Shaping a minibinder against a bacterial START domain

The surface covered by the binder was made of a helical stretch of the target, the loop leading into it, and neighbouring strands and loops. It mixed aliphatic and aromatic side chains with glycines, prolines and a few charged residues. The target was a coenzyme Q-binding protein COQ10 START domain-containing protein from an Armatimonadota bacterium, and the sequence used may represent just one domain of it.

Target sequence: MPRIRASIDIHAPIEHVYAFCTNPLNMPRIFPRDVTVEVMKEPVQPLQAGAEIVLRFQRGPVSCIWESLVTACEPLFLFEDIQVRGPMKRWLSRHYFEKITEGTRVLHVIDYQFHFGALGRICGLMAVDPILRGIFNHAHRATKEVCEQDWRAQESGAGR

Starting binder sequence: GLSKEEQEKINEEIVEAFRPIIKKALGGKDSPKVEEAVEEFRKEIKENPEARFFYFIYPYLKDQ

Predicted complex (target, then binder):
């Protein structure tokens, strides 16, 4: 079963990082520019296990609906979600959060599986796995950059 | 929504982006087996709703 695993160090407090990573409204800010992300179902706040998140991904004239279910939510430690409707046979995403000296470490682990038969699995491993890794590399770098920018803006406005 | 013509154009772009990958998976040589597999993939793209995922990734394949 393919696994994407990434660790990023974000120079912001764990409370800010956790809130950023668990807010679906930040999804459009971190995906590559050619992918538009729209939140179709407003999330219940604060986000808890059992919450449903519905996204629409669009690239050019093509769109795809992705429905997620939050399966575990341990504030400041773990956020876990699965695909309940979408293009994957299986999708399990876990975010782990840890305080570090200069901010917060986020470990993102994705386990996924394609539907297709033997040929589709082979094509998926040879092409789609690297592409997903590239997309999520972008998303992880953008998460760091945008999350840190938002925190710095909050620090600048702290005396207001 | 896509028009039928737009969808067929994109489907052919997807098929052609995956052709080298299918060829490599089958030993790396042009052969009737490669064309047969490409035709099976083309049908999968047209007929399987889950194949819409390939619509999002094929541009990244063209950059390979």
């Amino acid at each position: 079963m393919p696994r994407i695993r990434a660790s990023i160090d974000i120079h912001a407090p764990i409370e800010h990082v956790y809130a950023f990573c668990t807010n679906p409204l930040n999804m459009p800010r971190i995906f590559p520019r050619d992918v538009t992300v729209e939140v179709m179902k407003e999330p219940v706040q604060p986000l808890q296990a059992g919450a449903e998140i519905v996204l629409r991904f669009q690239r050019g004239p093509v769109s795809c609906i992705w429905e997620s279910l939050v399966t575990a939510c341990e504030p400041l430690f773990l956020f876990e979600d699965i695909q309940v409707r979408g293009p994957m046979k299986r999708w399990l995403s876990r975010h782990y959060f840890e305080k570090i000296t200069e901010g917060t470490r986020v470990l993102h682990v994705i386990d996924y599986q394609f539907h297709f038969g033997a040929l589709g699995r082979i094509c998926g491993l040879m092409a789609v796995d690297p592409i997903l890794r590239g997309i999520f590399n972008h998303a992880h770098r953008a998460t760091k950059e945008v999350c840190e920018q938002d925190w710095r803006a909050q620090e600048s406005g702290a005396g207001r | 929504g896509l028009s039928k013509e737009e969808q067929e154009k994109i489907n052919e772009e997807i098929v052609e982006a995956f052709r080298p990958i299918i060829k490599k998976a089958l030993g790396g040589k042009d052969s009737p087996k490669v064309e047969e597999a490409v035709e099976e993939f083309r049908k999968e793209i047209k007929e399987n709703p889950e194949a819409r995922f390939f619509y999002f990734i094929y541009p990244y394949l063209k950059d390979q």

The structures and the effects on binding were all computed, with each outcome judged from how a predictive model rated the interface, and none was measured. The binder had 64 residues and three helices, and at the outset it could not be placed on the target with confidence. Each variant was built on the best design so far and compared with it. All substitutions were in the binder.

The first variant, A51→N, left predicted binding about the same. It put a small amide in place of a methyl group in helix 3, but the binder's placement remained uncertain, and the starting design was retained.

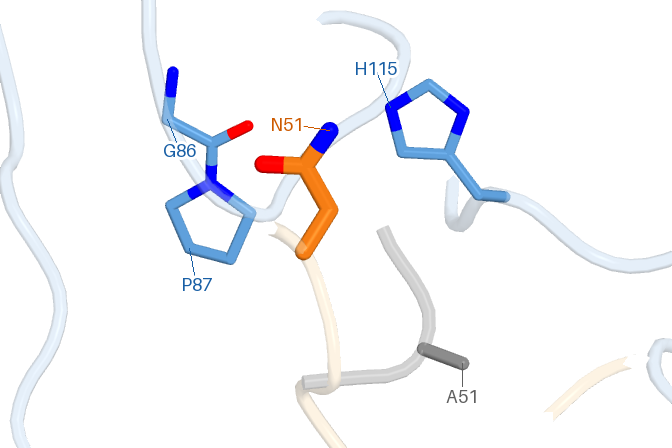
A51→N near target G86, P87 and H115, with the old binder overlaid on the new pose and, as in all close-ups, the old side chain gray, the new one orange and target residues blue. The close-ups each come from a single predicted structure, whose polar contacts are dashed; some don't hold up in repeat predictions, and the text doesn't count them.

E44→Y in helix 2, together with N48→L in the following loop, made no appreciable difference to predicted binding. The tyrosine only grazed target H115, and the leucine found no consistent partner. Neither substitution was kept.

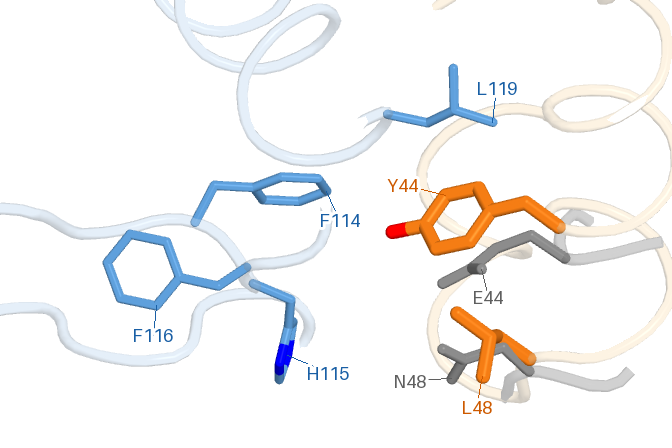
E44→Y and N48→L with target F114, H115, F116 and L119.

With F56→L and I57→W in helix 3, predicted binding was stronger, and the binder took up a well-defined position. Binder L56 lay against the target strand at F57, Q58 and R59, while binder W57 reached target F31, V35, F57 and I135. A flexible leucine may have fitted along the strand more easily than a rigid ring, and tryptophan offered a broad face to hydrophobic neighbours, though their contributions could not be separated. This became the best design so far.

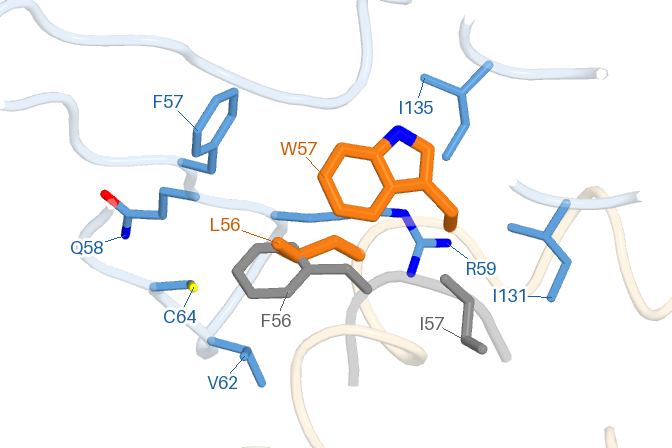
F56→L and I57→W with target F57, Q58, R59, V62, C64, I131 and I135.

Y55→E combined with L56→W gave weaker predicted binding. Binder Y55 had rested on target V62 and formed a backbone hydrogen bond with target R59, beside the strand contacts of binder L56. The variant had no reliable placement and was dropped. Glutamate could in principle still make a backbone bond, so the lost ring or the extra bulk at 56 seemed the likelier cause.

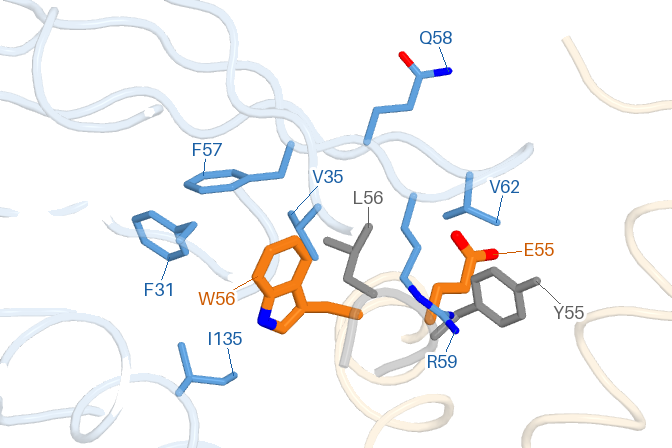
L56→W and Y55→E overlaid on the earlier pose, near target F57, Q58, R59 and V62.

Predicted binding also weakened with I22→N and L56→N. Binder I22 in helix 1 had touched target C123, and binder L56 had lined the strand. With amides at both sites, the model no longer settled on an arrangement. Asparagine is close to leucine in size but costly to bury without hydrogen-bond partners, which may explain the loss. The pair was discarded.

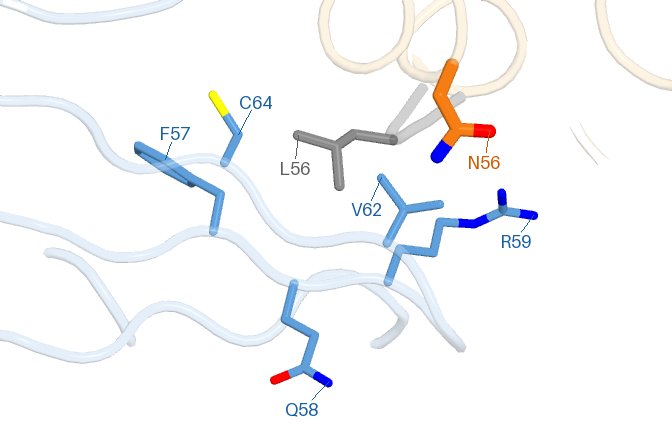
L56→N overlaid on the earlier pose, beside target F57, Q58, R59, V62 and C64.

The next variant carried F18→K, E44→L and F54→G, and its predicted binding was far weaker. Binder F18 had covered target A127 and I131, binder F54 had met target F114, F116 and V128, and binder E44 had only skimmed the loop around target G117. No dependable complex remained, and the variant was set aside. Trading one contacting ring for a charge and another for helix-destabilizing glycine probably stripped away much of the hydrophobic face.

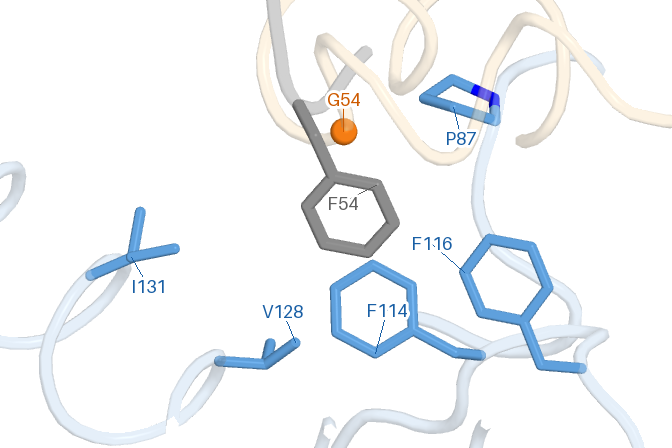
F54→G overlaid on the earlier pose, among target P87, F114, F116, V128 and I131.

I21→V, E40→Q and W57→I together strengthened predicted binding. Binder V21 kept the contact with target A127 and added C123, while position 40 stayed against target L119. The restored isoleucine at 57 gave up the tryptophan's partners and sat on target V128 and I131. Binder F18, F41 and E44 gained contacts as F53 and F54 lost some, so no single substitution could be credited, but tryptophan was evidently dispensable. All three were carried forward.

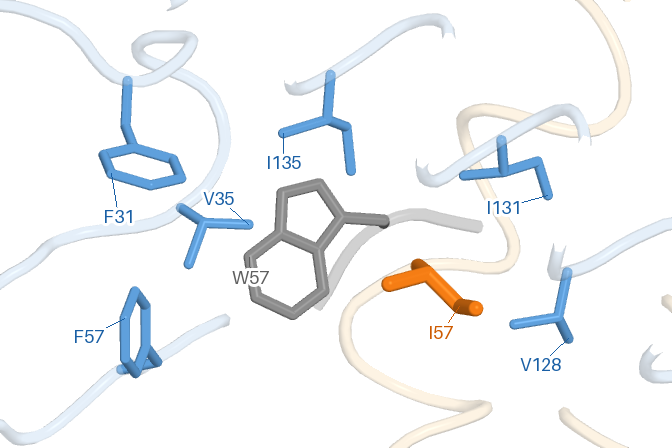
W57→I with target F31, V35, F57, V128, I131 and I135.

Predicted binding was stronger for Q40→E, A51→Y and L61→I, which became the best design so far. The binder moved on the surface, and its returning glutamate left target L119 to touch A118 and form a salt bridge with R121. Binder Y51 leaned on target F114, where alanine had merely brushed F116. Binder I61 held on to target I131 but not A127. The charge pair and the aromatic contact were both plausible sources of the gain.

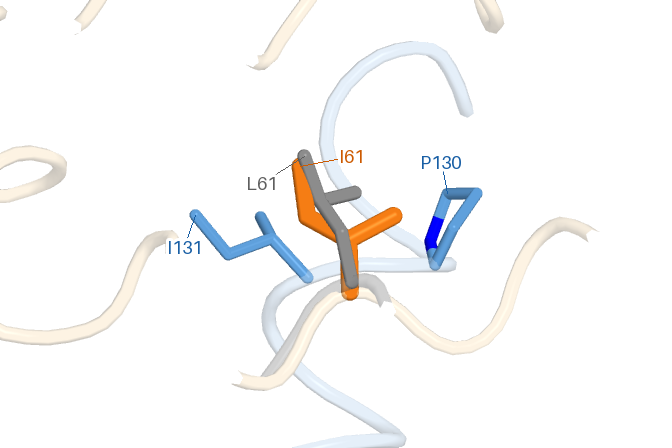
L61→I beside target P130 and I131, with the old binder overlaid on the new pose.

On its own, P59→Y made predicted binding far weaker. The proline in helix 3 had nestled against target R59, whereas tyrosine found no lasting partner. The binder shifted, and its F18 lost target L119, V128 and I131. Proline restricts the backbone and can bend a helix, so it may have held a local shape that the rest of the interface relied on. It stayed in the design.

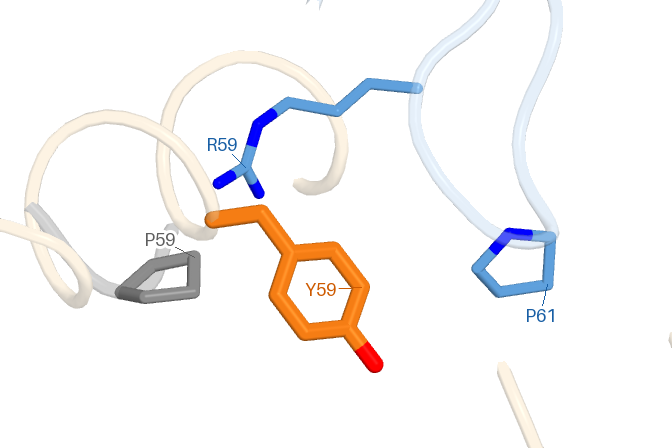
P59→Y near target R59 and P61, with the old binder overlaid on the new pose.

A large drop in predicted binding followed I22→E, E44→R and D63→E, and none was adopted. Binder position 22 kept target C123 but lost L119. Arginine at 44 still touched target G117, but lacked the glutamate's contact with A118 and its hydrogen bond to that residue's backbone. Position 63 had no regular partner in either form. A charge in the hydrophobic patch at 22, or a positive one near target R121, could each have been unfavorable.

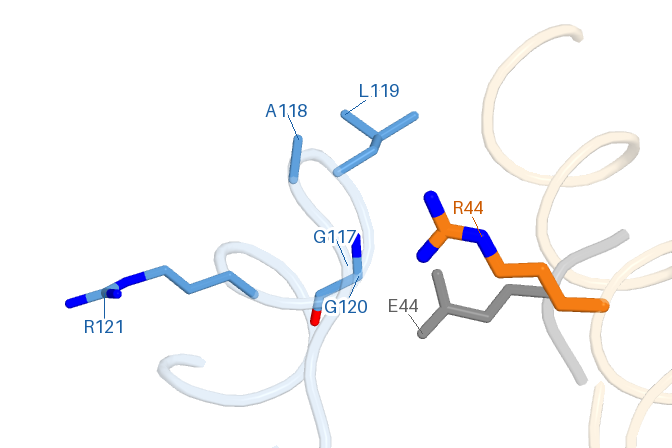
E44→R with target G117, A118, L119, G120 and R121.

E44→S, Y51→F and F54→L yielded weaker predicted binding. The short serine lost hold of the target loop. Binder F51 still met target F114 and added H115, while binder L54 retained F114 but no longer reached target V128 or I131. Shorter side chains at 44 and 54 seemed to leave the surface less well covered, and the variant was not kept.

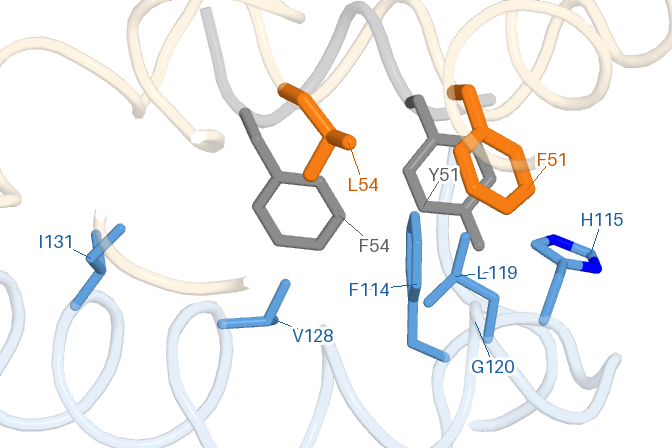
F54→L and Y51→F with target F114, H115, L119, G120, V128 and I131.

For I22→M, A37→V and I57→V, predicted binding was weaker. Binder M22 touched target C123 but not L119, and position 37 in helix 2 exchanged its contact with target I122 for glancing ones with L119 and C123. Binder V57 kept the isoleucine's partners, target I131 and I135. All three replacements were hydrophobic, which suggested that shape mattered as well as polarity. The best design so far stood.

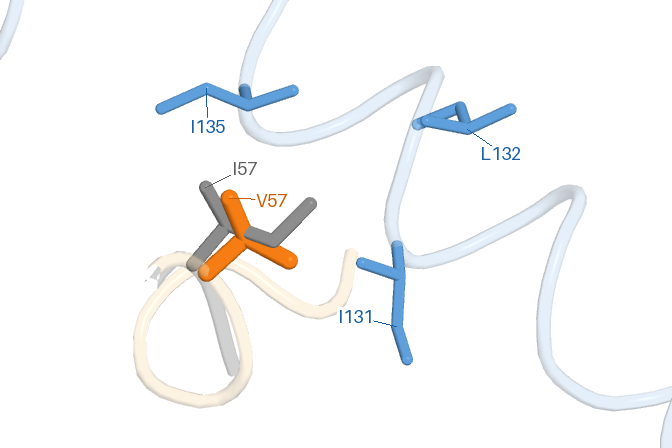
I57→V with target I131, L132 and I135.

The single substitution F41→L in helix 2 led to stronger predicted binding and was retained. Both side chains lay against target L119, and the only other change was that binder I22 lost touch with that residue. Leucine may have fitted more comfortably between the helices, but the contacts did not explain the gain.

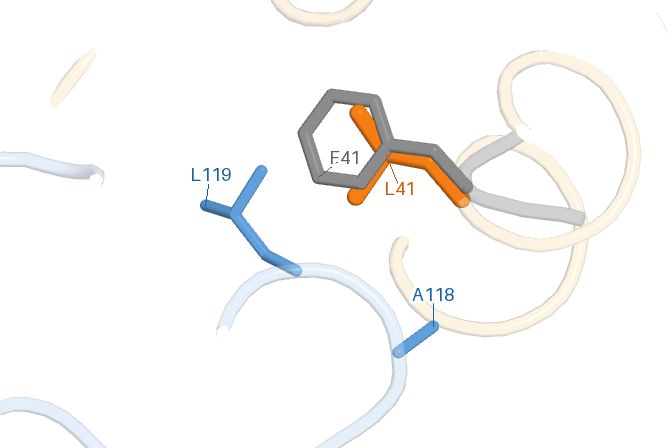
F41→L beside target A118 and L119.

L2→I, K33→E and E44→V produced stronger predicted binding and were all carried forward. Binder position 2, near the N terminus, stayed on target P61, and position 33 in helix 2 remained without a stable partner. Valine at 44 gave up the hydrogen bond to the backbone of target A118 and made nonpolar contacts with A118 and L119. The binder also resettled, bringing its F18 and V21 onto target M126 and its I22 onto target L125. The hydrogen bond was thus not essential, although the gain could not be assigned to valine alone.

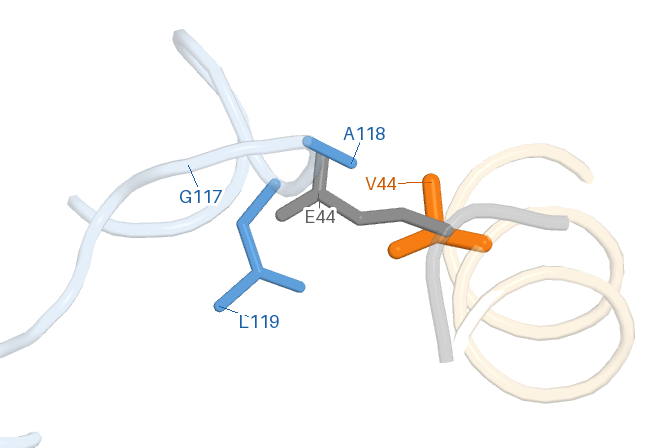
E44→V with target G117, A118 and L119.

Predicted binding was far weaker with E40→Q and F53→A. Binder E40 had paired with target R121 and touched I122, while binder F53 had lain against target P87 and F114. With both the charge and the ring gone, the binder could not be placed reliably, and the variant was dropped.

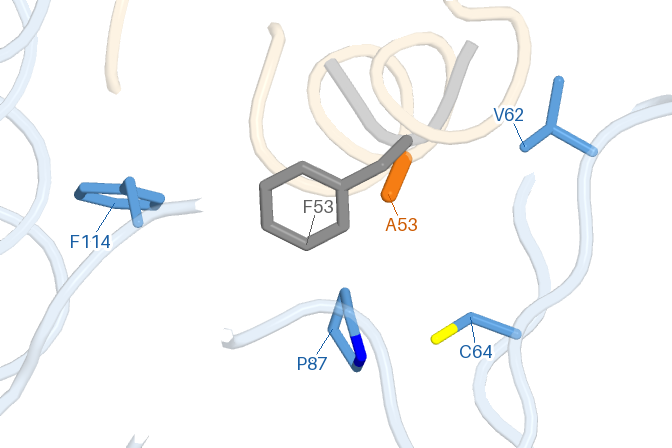
F53→A near target V62, C64, P87 and F114.

F18→M with Y58→F resulted in much weaker predicted binding. Binder M18 still touched target M126 and I131, and binder F58 still lay against target R59, as their predecessors had. The contacts therefore offered no explanation, and neither substitution was kept.

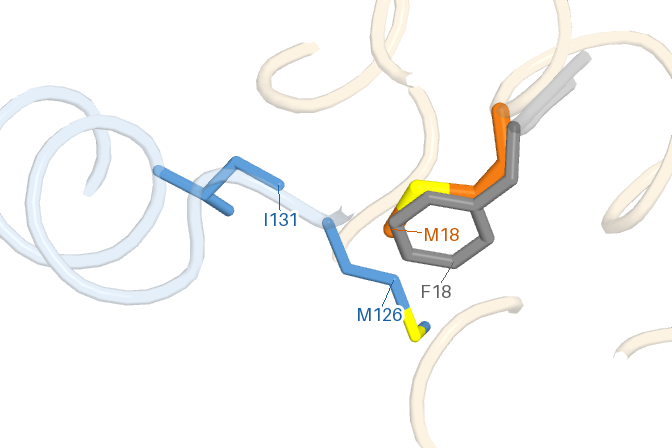
F18→M with target M126 and I131.

After F18→W, I22→P and Y60→N, predicted binding was far weaker. Binder F18 had met target M126 and I131, I22 had met target L125, and Y60 in helix 3 had spanned target P32, R33, G134, I135 and H138. The variant lacked a trustworthy placement and was discarded. A larger ring and a proline could have distorted helix 1, while asparagine was probably too short to cover the tyrosine's site.

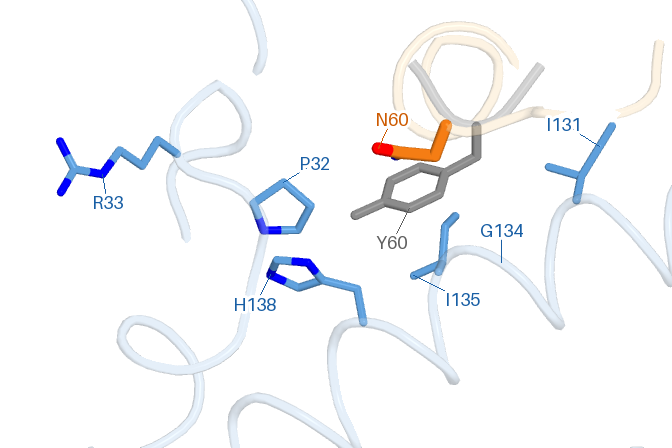
Y60→N among target P32, R33, I131, G134, I135 and H138.

E40→Q alone left predicted binding far weaker, so glutamate stayed. Glutamine lost both the salt bridge to target R121 and the contact with I122, and binder F18, I22 and A25 slipped off target M126 or L125. Since the two side chains are nearly the same size, the charge was the likely reason. The same substitution had earlier been part of a variant with stronger predicted binding, but the glutamate then had no salt bridge to lose. The value of a charge appeared to depend on where the binder held it.

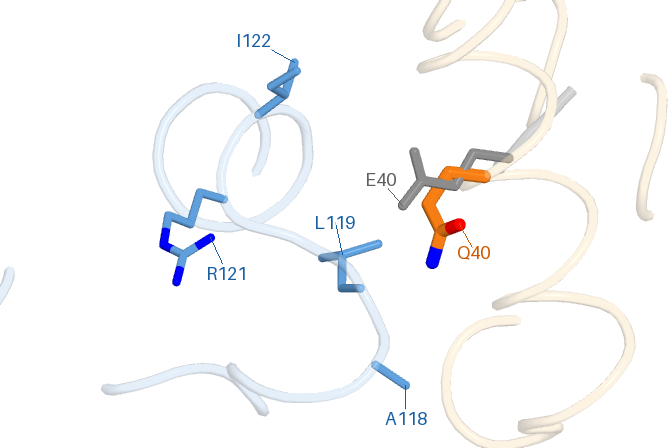
E40→Q with target A118, L119, R121 and I122.

Y51→P, R52→N and F53→A weakened predicted binding greatly. Binder Y51 had by now rested on target F114 and L119 and hydrogen-bonded to the backbone of H115, F116 and A118, and proline preserved none of this. Binder A53 kept target P87 but lost F114. Binder N52 improved on the arginine's faint contact with target V62 and bonded to the backbone of target S63, yet the binder shifted and its F18 left target M126 and I131. The new polar contact apparently could not make up for the missing rings, and the variant was not adopted.

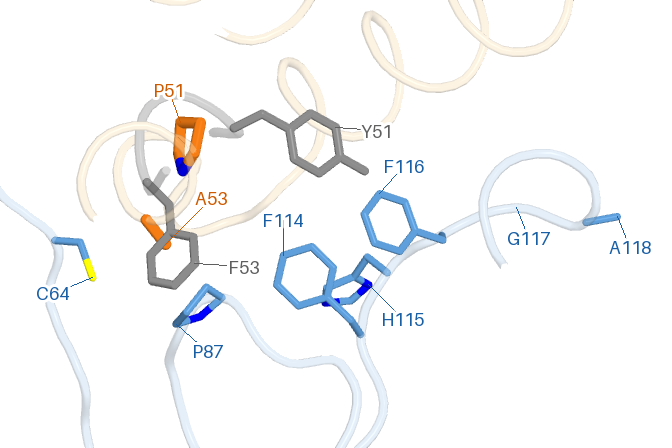
Y51→P and F53→A with target C64, P87, F114, H115, F116, G117 and A118.

The best design overall was the one obtained with L2→I, K33→E and E44→V. It also carried I21→V, F41→L, A51→Y, F56→L and L61→I, while positions 40 and 57 had returned to their starting residues. Its interface was modelled with confidence, and its predicted binding was far stronger than at the start.

Final binder sequence: GISKEEQEKINEEIVEAFRPVIKKALGGKDSPEVEEAVEELRKVIKENPEYRFFYLIYPYIKDQ

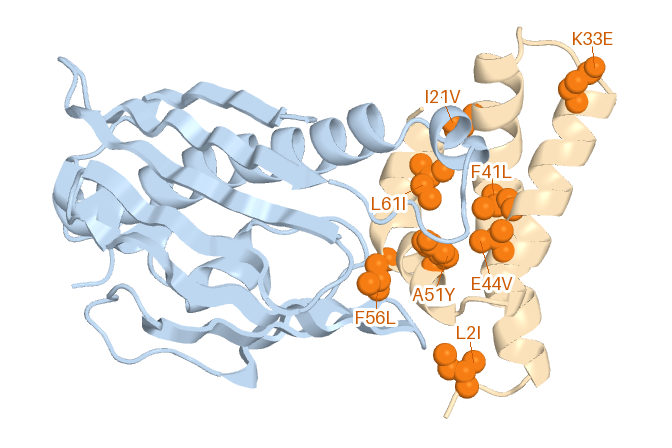
The whole final complex, with the target pale blue, the binder pale orange and side chains that differ from the start as orange spheres.

Taken together, the predictions favored a broad hydrophobic face with a well-placed negative charge. Single substitutions gave the clearest evidence, supporting binder glutamate at 40 opposite target R121, leucine over phenylalanine at 41, and proline over tyrosine at 59. The remaining preferences were inferred from grouped substitutions and modelled contacts. On the binder, they included F18, V21, I22 and V44 over the target's nonpolar stretch from A118 to I131, and aromatic rings at 51, 53 and 54 around target F114, with Y51 also bonding to the loop backbone. Binder Y55 and a medium-sized L56 lined the target strand near R59, while I57, Y60 and I61 covered the region around target I131 and I135. The predictions argued against neutralizing E40 once it was paired, shrinking the aromatic side chains, putting polar or charged groups at 18 or 22, and placing either a bulky ring or an amide at 56.